# Reading the interface of a minibinder against an LXG domain-containing protein

The target is an LXG domain-containing protein from Carnobacterium, possibly just one domain of it. The site is a mostly helical surface that mixes hydrophobic patches with polar and acidic side chains.

Target sequence: MKNNINYYIQAVNTAITDTEDNGELLNEHFEVLRTALDNDKISEISIEQLTTIKEKFAAGTEKYRGINTTLNGLKPPIKVLGVHKQLLKAYQDFVEGCQAMTDSIDATKQSVDVEAFERSEKLQDESSDAMMKNIQRITKILF

Starting binder, 63 residues with two helices: MGGRKEMFKAFFKSLMKELKKRIDEILEKLENGEVSDEEIDELIELIDLMITLIKTYRKKINR

A model of the two together, with the target as the first chain:
Amino acid sequence: MKNNINYYIQAVNTAITDTEDNGELLNEHFEVLRTALDNDKISEISIEQLTTIKEKFAAGTEKYRGINTTLNGLKPPIKVLGVHKQLLKAYQDFVEGCQAMTDSIDATKQSVDVEAFERSEKLQDESSDAMMKNIQRITKILF
Amino acid sequence: MGGRKEMFKAFFKSLMKELKKRIDEILEKLENGEVSDEEIDELIELIDLMITLIKTYRKKINR
Repeated sequence: MKNNINYYIQAVNTAITDTEDNGELLNEHFEVLRTALDNDKISEISIEQLTTIKEKFAAGTEKYRGINTTLNGLKPPIKVLGVHKQLLKAYQDFVEGCQAMTDSIDATKQSVDVEAFERSEKLQDESSDAMMKNIQRITKILF
Repeated sequence: MGGRKEMFKAFFKSLMKELKKRIDEILEKLENGEVSDEEIDELIELIDLMITLIKTYRKKINR
């Protein structure tokens, strides 16, 4: 009984840790794009560097998708079933935001679809906030 | 991607707060001689969980 709750909490904690670790690895590449967008200098990023950034984003998005799959495979304690589903929705939105940001990059044209990029950025921010809210609700319900 | 959140710290803080609250409740019952066997078992499991979470925290900050 209590082992199920402890296993669940540890699995969620691992998912959060892995999510943040992945984000830290991607941050240097994001900052290159953010800085260039802020200064209107995307065209000055080489095709090679933009290709590398897009590849890193794509690989990072697939890591997030793997974490999403793990979360979907969990069997939450019944008391948090509804909040867990809201966490899954938020995580899926986050993954979709990451995919959309990756897709906004056209390395061969040295361009970024700025409106798509910024929409994807907002989706990631909002879904991350929703994830944090639902994680806190889970801890309050279970303990 | 680059919109790093402090989700790990927020989750850890929330967990520690709720674990401490429940542990304190059981310890108060123990002090008053009102604790059940089930509550003693729960206390052990909560402490084990807390240790596990603290070890995970330490591992993350050492990266």

All structures and binding effects here are computed rather than measured, so they may be mistaken. Each design is built from and compared with the best one so far, called the reference.

## S14T

Binder S14, in the first helix, hydrogen bonds to target T139. The S14T variant is predicted to bind about as well as the reference. Threonine trades that bond for packing against target Q136 and T139, suggesting the bond is dispensable. Ties, like losses, are not carried forward.

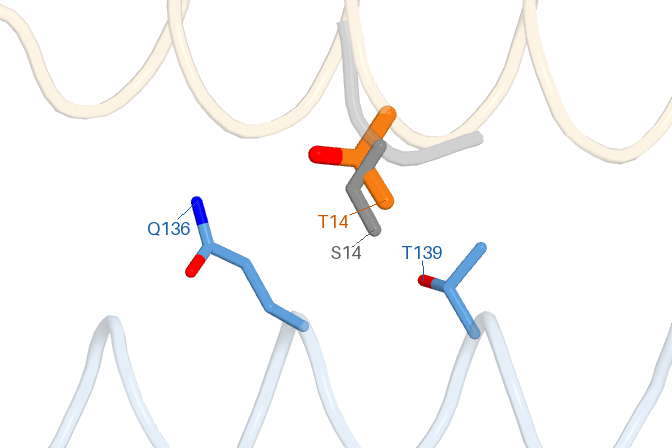
S14T beside target Q136 and T139, with the old side chain gray, the new one orange and target residues blue. Here and below, any dashes link polar atoms that lie close in one sampled model; a bond that most other predictions lack is treated as absent in the text.

## E6H + E45Q

Binder E6 only grazes target E20, as binder E45 does target N3 and N6. Together, the replacements appear binding-neutral in the prediction. H6 stays peripheral, while Q45 gains contact with target K2 and a backbone hydrogen bond with target N6, apparently to little effect.

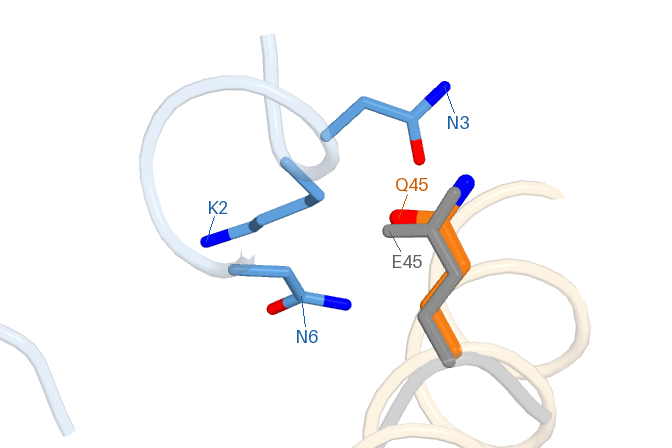
E45Q beside target K2, N3 and N6.

## F8L + F11Q + R63Y

Binder F8 makes a backbone hydrogen bond with target E20, F11 rests against target V12, N13, I135 and T139, and R63 pairs with target D21. Introduced together, these replacements severely impair predicted binding. No reliable placement emerges. Putting polar glutamine on a largely hydrophobic patch is a plausible cause, but the other changes could contribute.

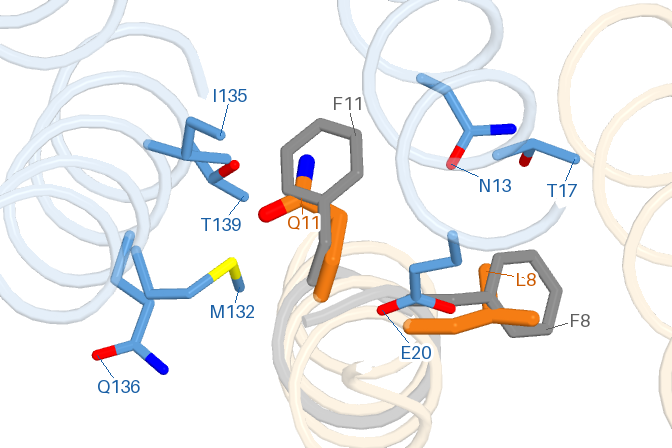
F11Q and F8L among target N13, T17, E20, I135 and T139.

## S14A + L15I

Binder S14 bonds to target T139, and L15 touches target I9 and T139. This variant is modelled as a roughly equal binder. A14 loses the hydrogen bond, while I15 keeps leucine's partners and adds target F143. Again, the serine hydroxyl seems optional.

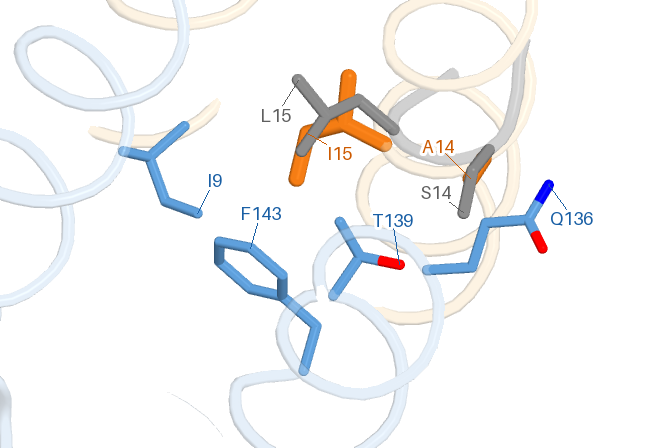
L15I and S14A beside target I9, Q136, T139 and F143.

## M1L + S14N

Binder M1 occupies a pocket lined by target L26, F57, C98 and M101, while S14 bonds to target T139. The pair appears neutral for computed binding. L1 keeps those pocket contacts and adds target Y64, and N14 preserves the hydrogen bond. Each probably does much the same job as its predecessor.

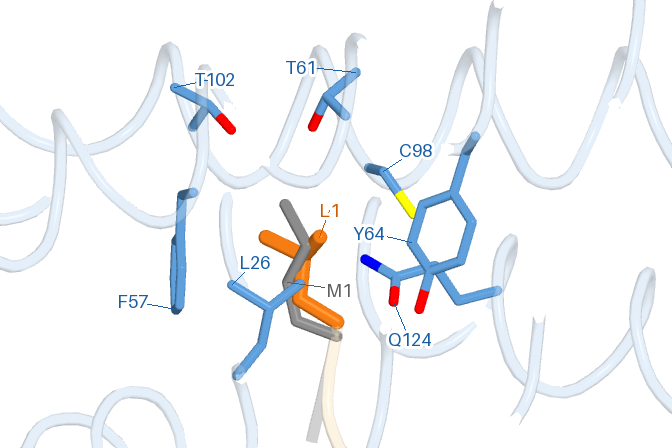
M1L among target L26, F57, Y64, C98 and Q124.

## L15F + R22K

Binder L15 contacts target I9 and T139, and R22 skims target F143. In this binder, the pair impairs predicted binding. F15 reaches target F143 and K22 stays marginal, but binder F11 loses target V12 and binder E18 loses target T139. The larger ring may displace its neighbors, though its effect is not isolated.

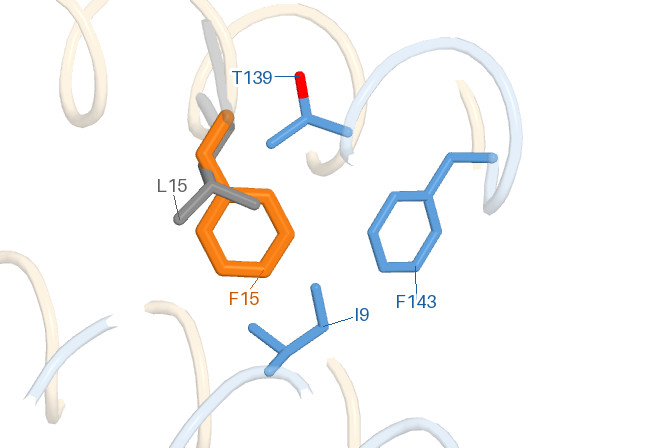
L15F beside target I9, T139 and F143.

## F8V

Binder F8, early in the first helix, offers a backbone hydrogen bond to target E20 but no steady packing. The valine variant is predicted to be a much stronger binder and becomes the reference. V8 keeps the bond and nestles against target I16, T17 and E20. A short, branched side chain likely fits against this helix where the ring cannot.

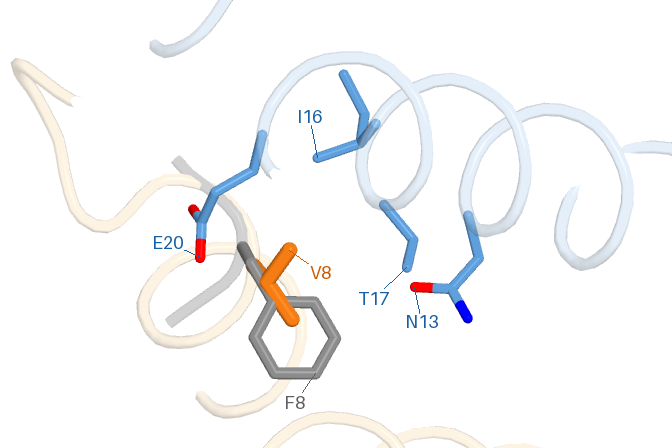
F8V beside target N13, I16, T17 and E20.

## L19V + L49I

Binder L19 and L49 both touch target F143, and L49 also spans target N6, I9 and Q10. Together, the replacements appear to strongly disfavor modelled binding. Both still meet F143, but I49 loses target I9 and Q10. Since both remain hydrophobic, reach and branching probably matter here.

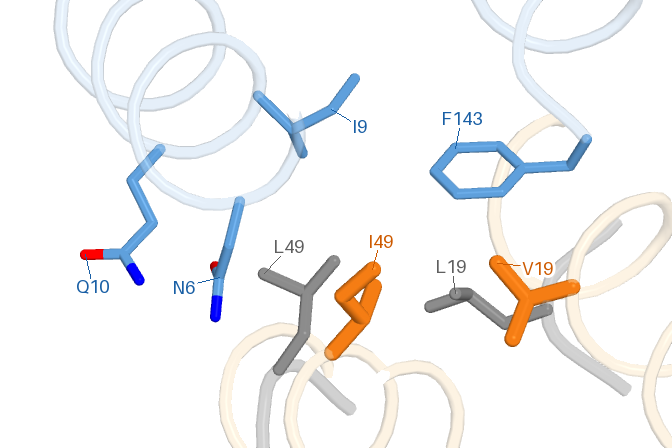
L49I and L19V beside target N6, I9, Q10 and F143.

## V8H + K60Y

Binder V8 sits against target I16, T17 and E20, while K60 forms salt bridges with target E20, D21 and E24. These replacements greatly impair predicted binding. The binder has no dependable docked position. Histidine may be too large or polar for valine's spot, though lysine's charge disappears too.

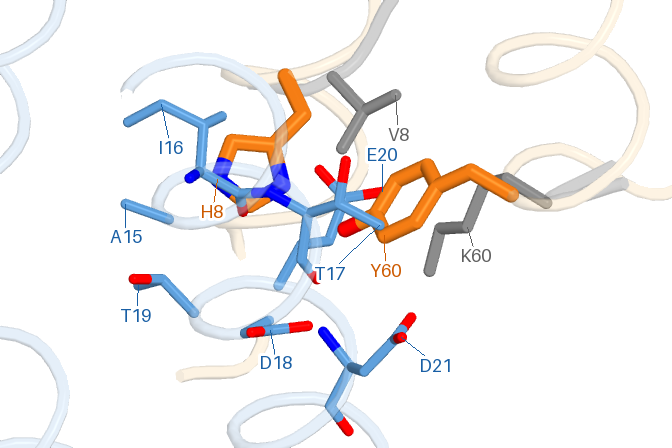
K60Y and V8H laid onto the earlier pose, near target I16, T17, E20 and D21.

## G3S + S14I

Binder G3, in the N-terminal loop, brushes target G23 and N27, while S14 bonds to target T139. This variant is a stronger predicted binder and becomes the reference. S3 lies against target N27 with a backbone hydrogen bond, and I14 leans on target Q136 and T139. A steadier loop, more nonpolar surface at position 14, or both could explain the gain.

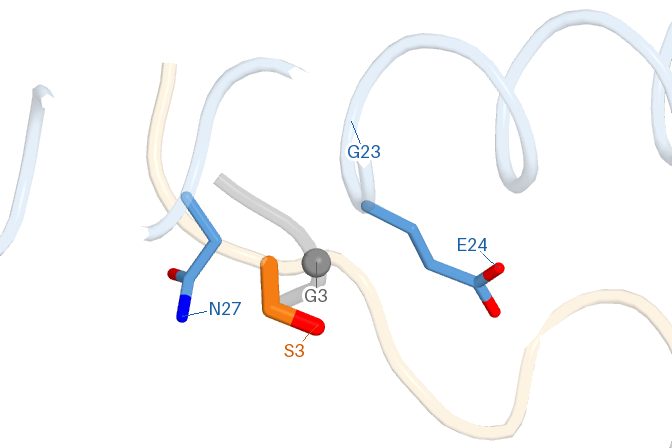
G3S beside target G23, E24 and N27.

## F11Y + I14T + K60L

Binder F11 covers target V12, N13, I16 and I135, I14 meets target Q136 and T139, and K60 pairs with target E20, D21 and E24. The combination appears to strongly disfavor computed binding. No trustworthy complex results. Threonine is tolerated at position 14 earlier, so suspicion falls on burying tyrosine's hydroxyl or swapping lysine for leucine.

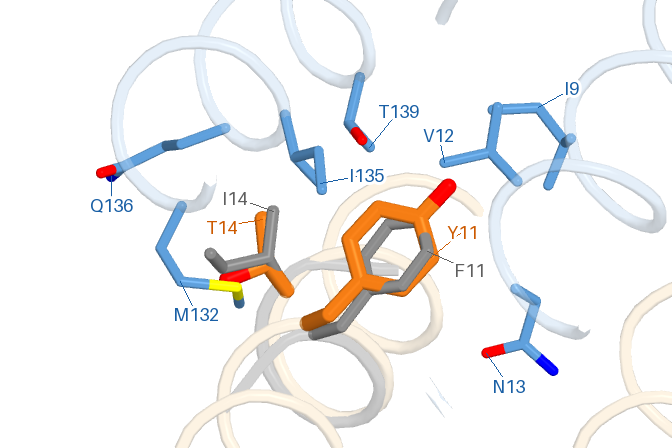
F11Y and I14T laid onto the earlier pose, near target V12, N13, I135, Q136 and T139.

## R4G + L15V + E45N

Binder R4 engages target Q124 and D125, L15 touches target I9, and E45 hydrogen bonds to target N6. These replacements have essentially no effect on predicted binding. G4 gives up arginine's contacts, V15 shifts to target T139, and N45 keeps a backbone bond with target N6 while touching target K2. Arginine's salt bridge seems expendable, unless the other changes compensate.

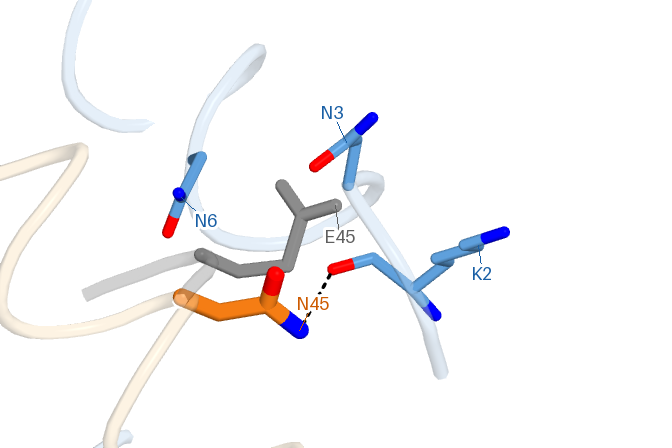
E45N beside target K2, N3 and N6.

## M1S + E45D + K60F

Binder M1 fills its hydrophobic pocket, E45 bonds to target N6, and K60 faces the target's acidic cluster. This variant is a far weaker predicted binder. S1 makes no lasting contact, and binder S3 loses target N27. D45 keeps only the backbone bond, while F60 lies on target T17, E20 and D21. Emptying the pocket may loosen the loop, though no replacement is isolated.

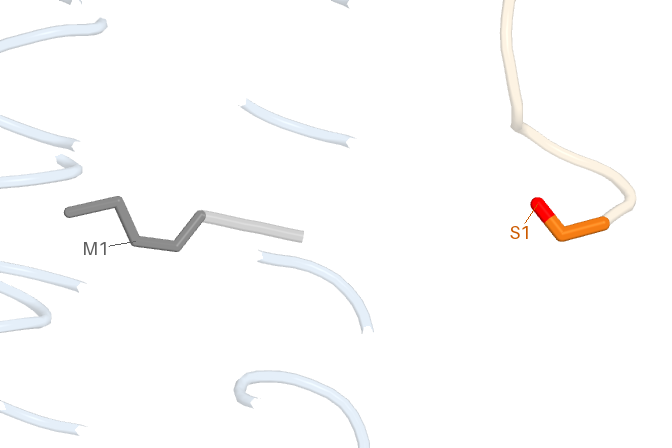
M1S with the old binder laid onto the new pose and no target residue close enough to draw.

## E18D + K60F

Binder E18 stretches along target T139, K140 and F143, and K60 pairs with target E20, D21 and E24. Together, the replacements appear to sharply disfavor modelled binding. The binder docks differently, with neither new residue holding the target. Aspartate may be too short, but the changed pose makes the cause hard to assign.

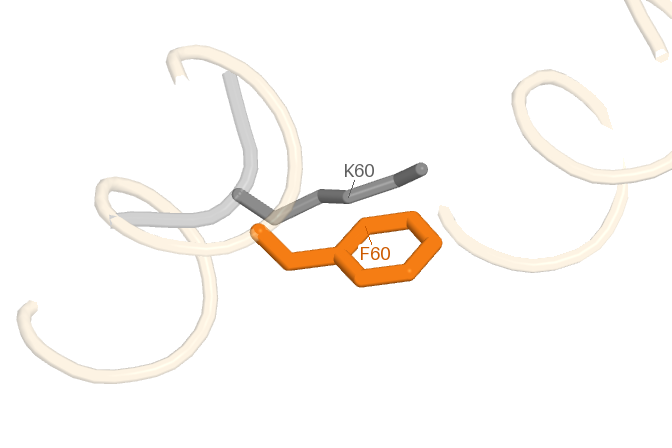
K60F with the old binder laid onto the new pose and no target residue close enough to draw.

## L46Q

Binder L46, in the second helix, rests on target F143. Introduced alone, L46Q badly impairs predicted binding. Glutamine hardly meets the ring, and contacts shift as far away as binder V8, which loses target I16. A nonpolar partner for F143 probably helps seat the whole binder.

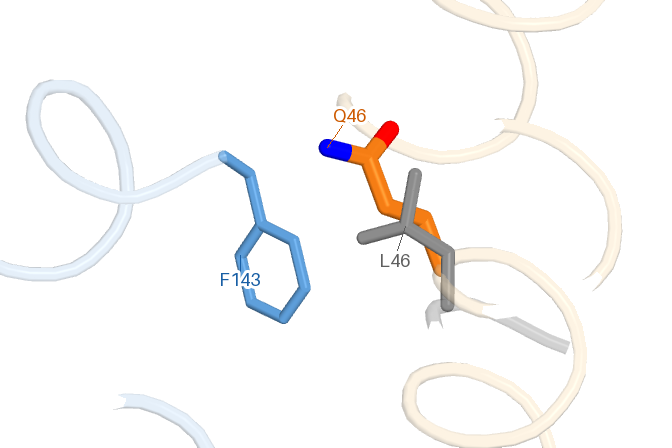
L46Q beside target F143.

## L53I

Binder L53 lies against target N13. The isoleucine variant is expected to be about equally effective. I53 keeps that contact, although binder E18 loses target F143. This position seems to accept either branching pattern.

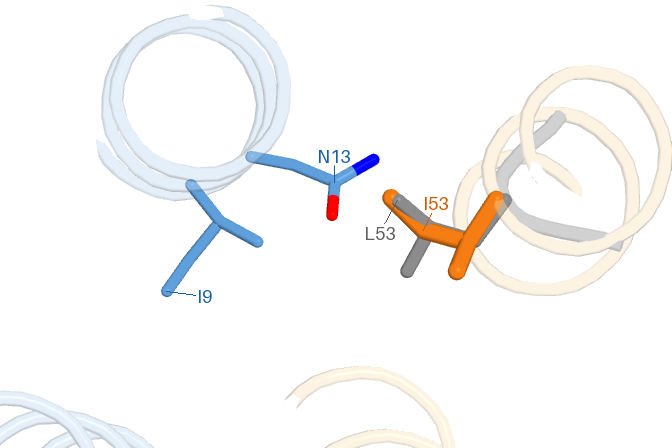
L53I beside target I9 and N13.

## E6G + T56S + K60F

Binder E6 makes a backbone bond with target E20, T56 grazes target N13, and K60 pairs with the acidic cluster. The combination appears to favor predicted binding and becomes the reference. G6 keeps the backbone bond, S56 hydrogen bonds to target N13, and F60 covers target T17, E20 and D21. Binder S3 and R4 gain hydrogen bonds to target E24 and S128, respectively.

Glycine may let the loop settle while removing a negative charge near target acids. K60F also appears in much poorer designs, so it cannot take the credit alone.

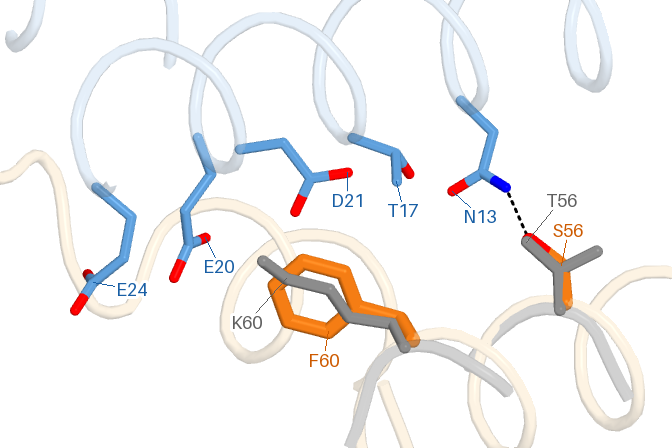
K60F and T56S beside target N13, T17, E20, D21 and E24.

## G2I

Binder G2 only skims target G23, N27, F30 and Q124. In this binder, G2I impairs predicted binding. I2 contacts target F30 and takes over the backbone bond with target Q124 from binder M1, which also loses target M101. The added bulk likely disturbs methionine's fit.

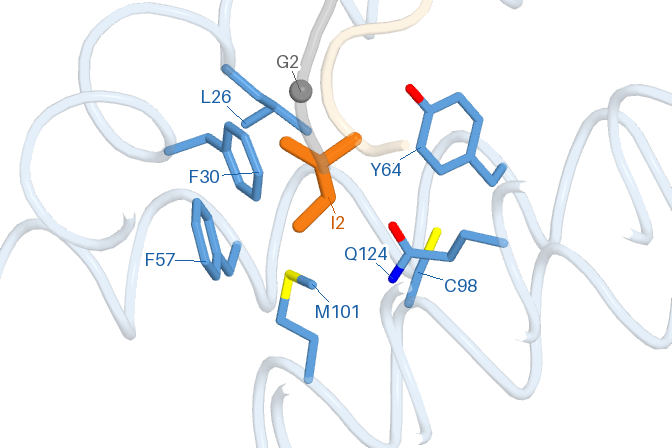
G2I among target L26, F30, F57, M101 and Q124.

## M1S + G2I

Binder M1 holds the pocket, with G2 making little contact beside it. The double variant is a weaker predicted binder. I2 now enters the pocket and S1 moves to target F30 and D125, but binder S3 loses its bonds to target E24 and N27. Filling the pocket from the next position seems to pull the loop out of register.

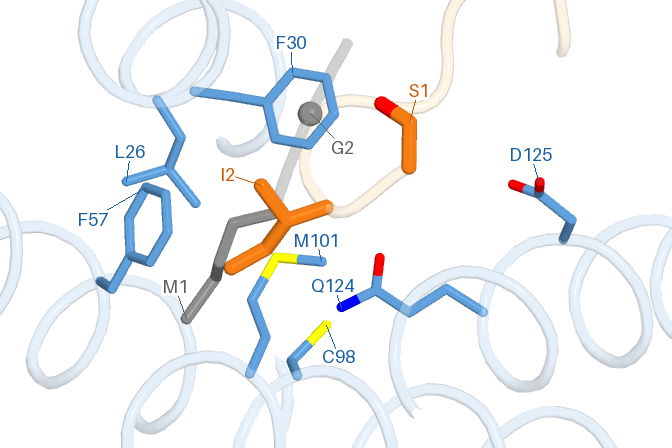
M1S and G2I near target L26, F30, F57, M101 and D125, with the old binder laid onto the new pose.

## G3S + E6G + F8V + S14I + T56S + K60F

The best design carries these replacements. It is predicted to bind far better than the start, with a confidently modelled interface.

Final sequence: MGSRKGMVKAFFKILMKELKKRIDEILEKLENGEVSDEEIDELIELIDLMITLIKSYRKFINR

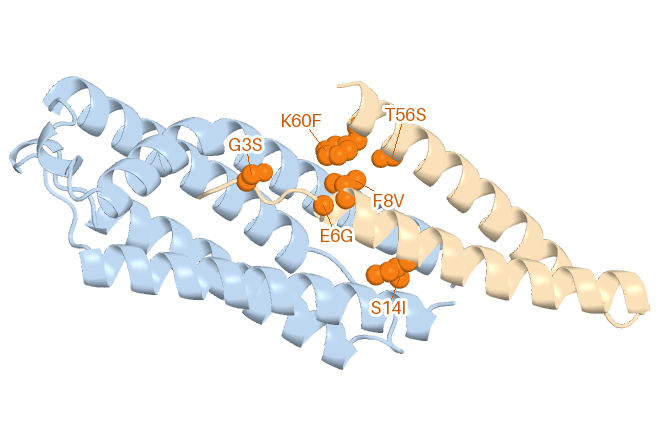
The final complex, target pale blue and binder pale orange, with side chains that differ from the start as orange spheres.

## What this target wants

In the binder's loop, the predictions favor methionine or leucine at position 1, in the pocket around target F57, followed by glycine. In the first helix, they favor compact V8 against target I16 and T17, and F11 over target V12 and I135. Around target F143, the clearest preference is for nonpolar L46, with combined replacements also supporting binder E18, L19 and L49.

Binder S3 with I14, and G6 with S56 and F60, are favored as groups. Positions 14, 45 and 53 allow some variety, as does 15 among aliphatic side chains. The predictions argue against bulk at binder position 2, phenylalanine at 8 and glutamine at 46. Less directly, they discourage serine at 1, added polarity at 11, a ring at 15 and shorter reach around target F143.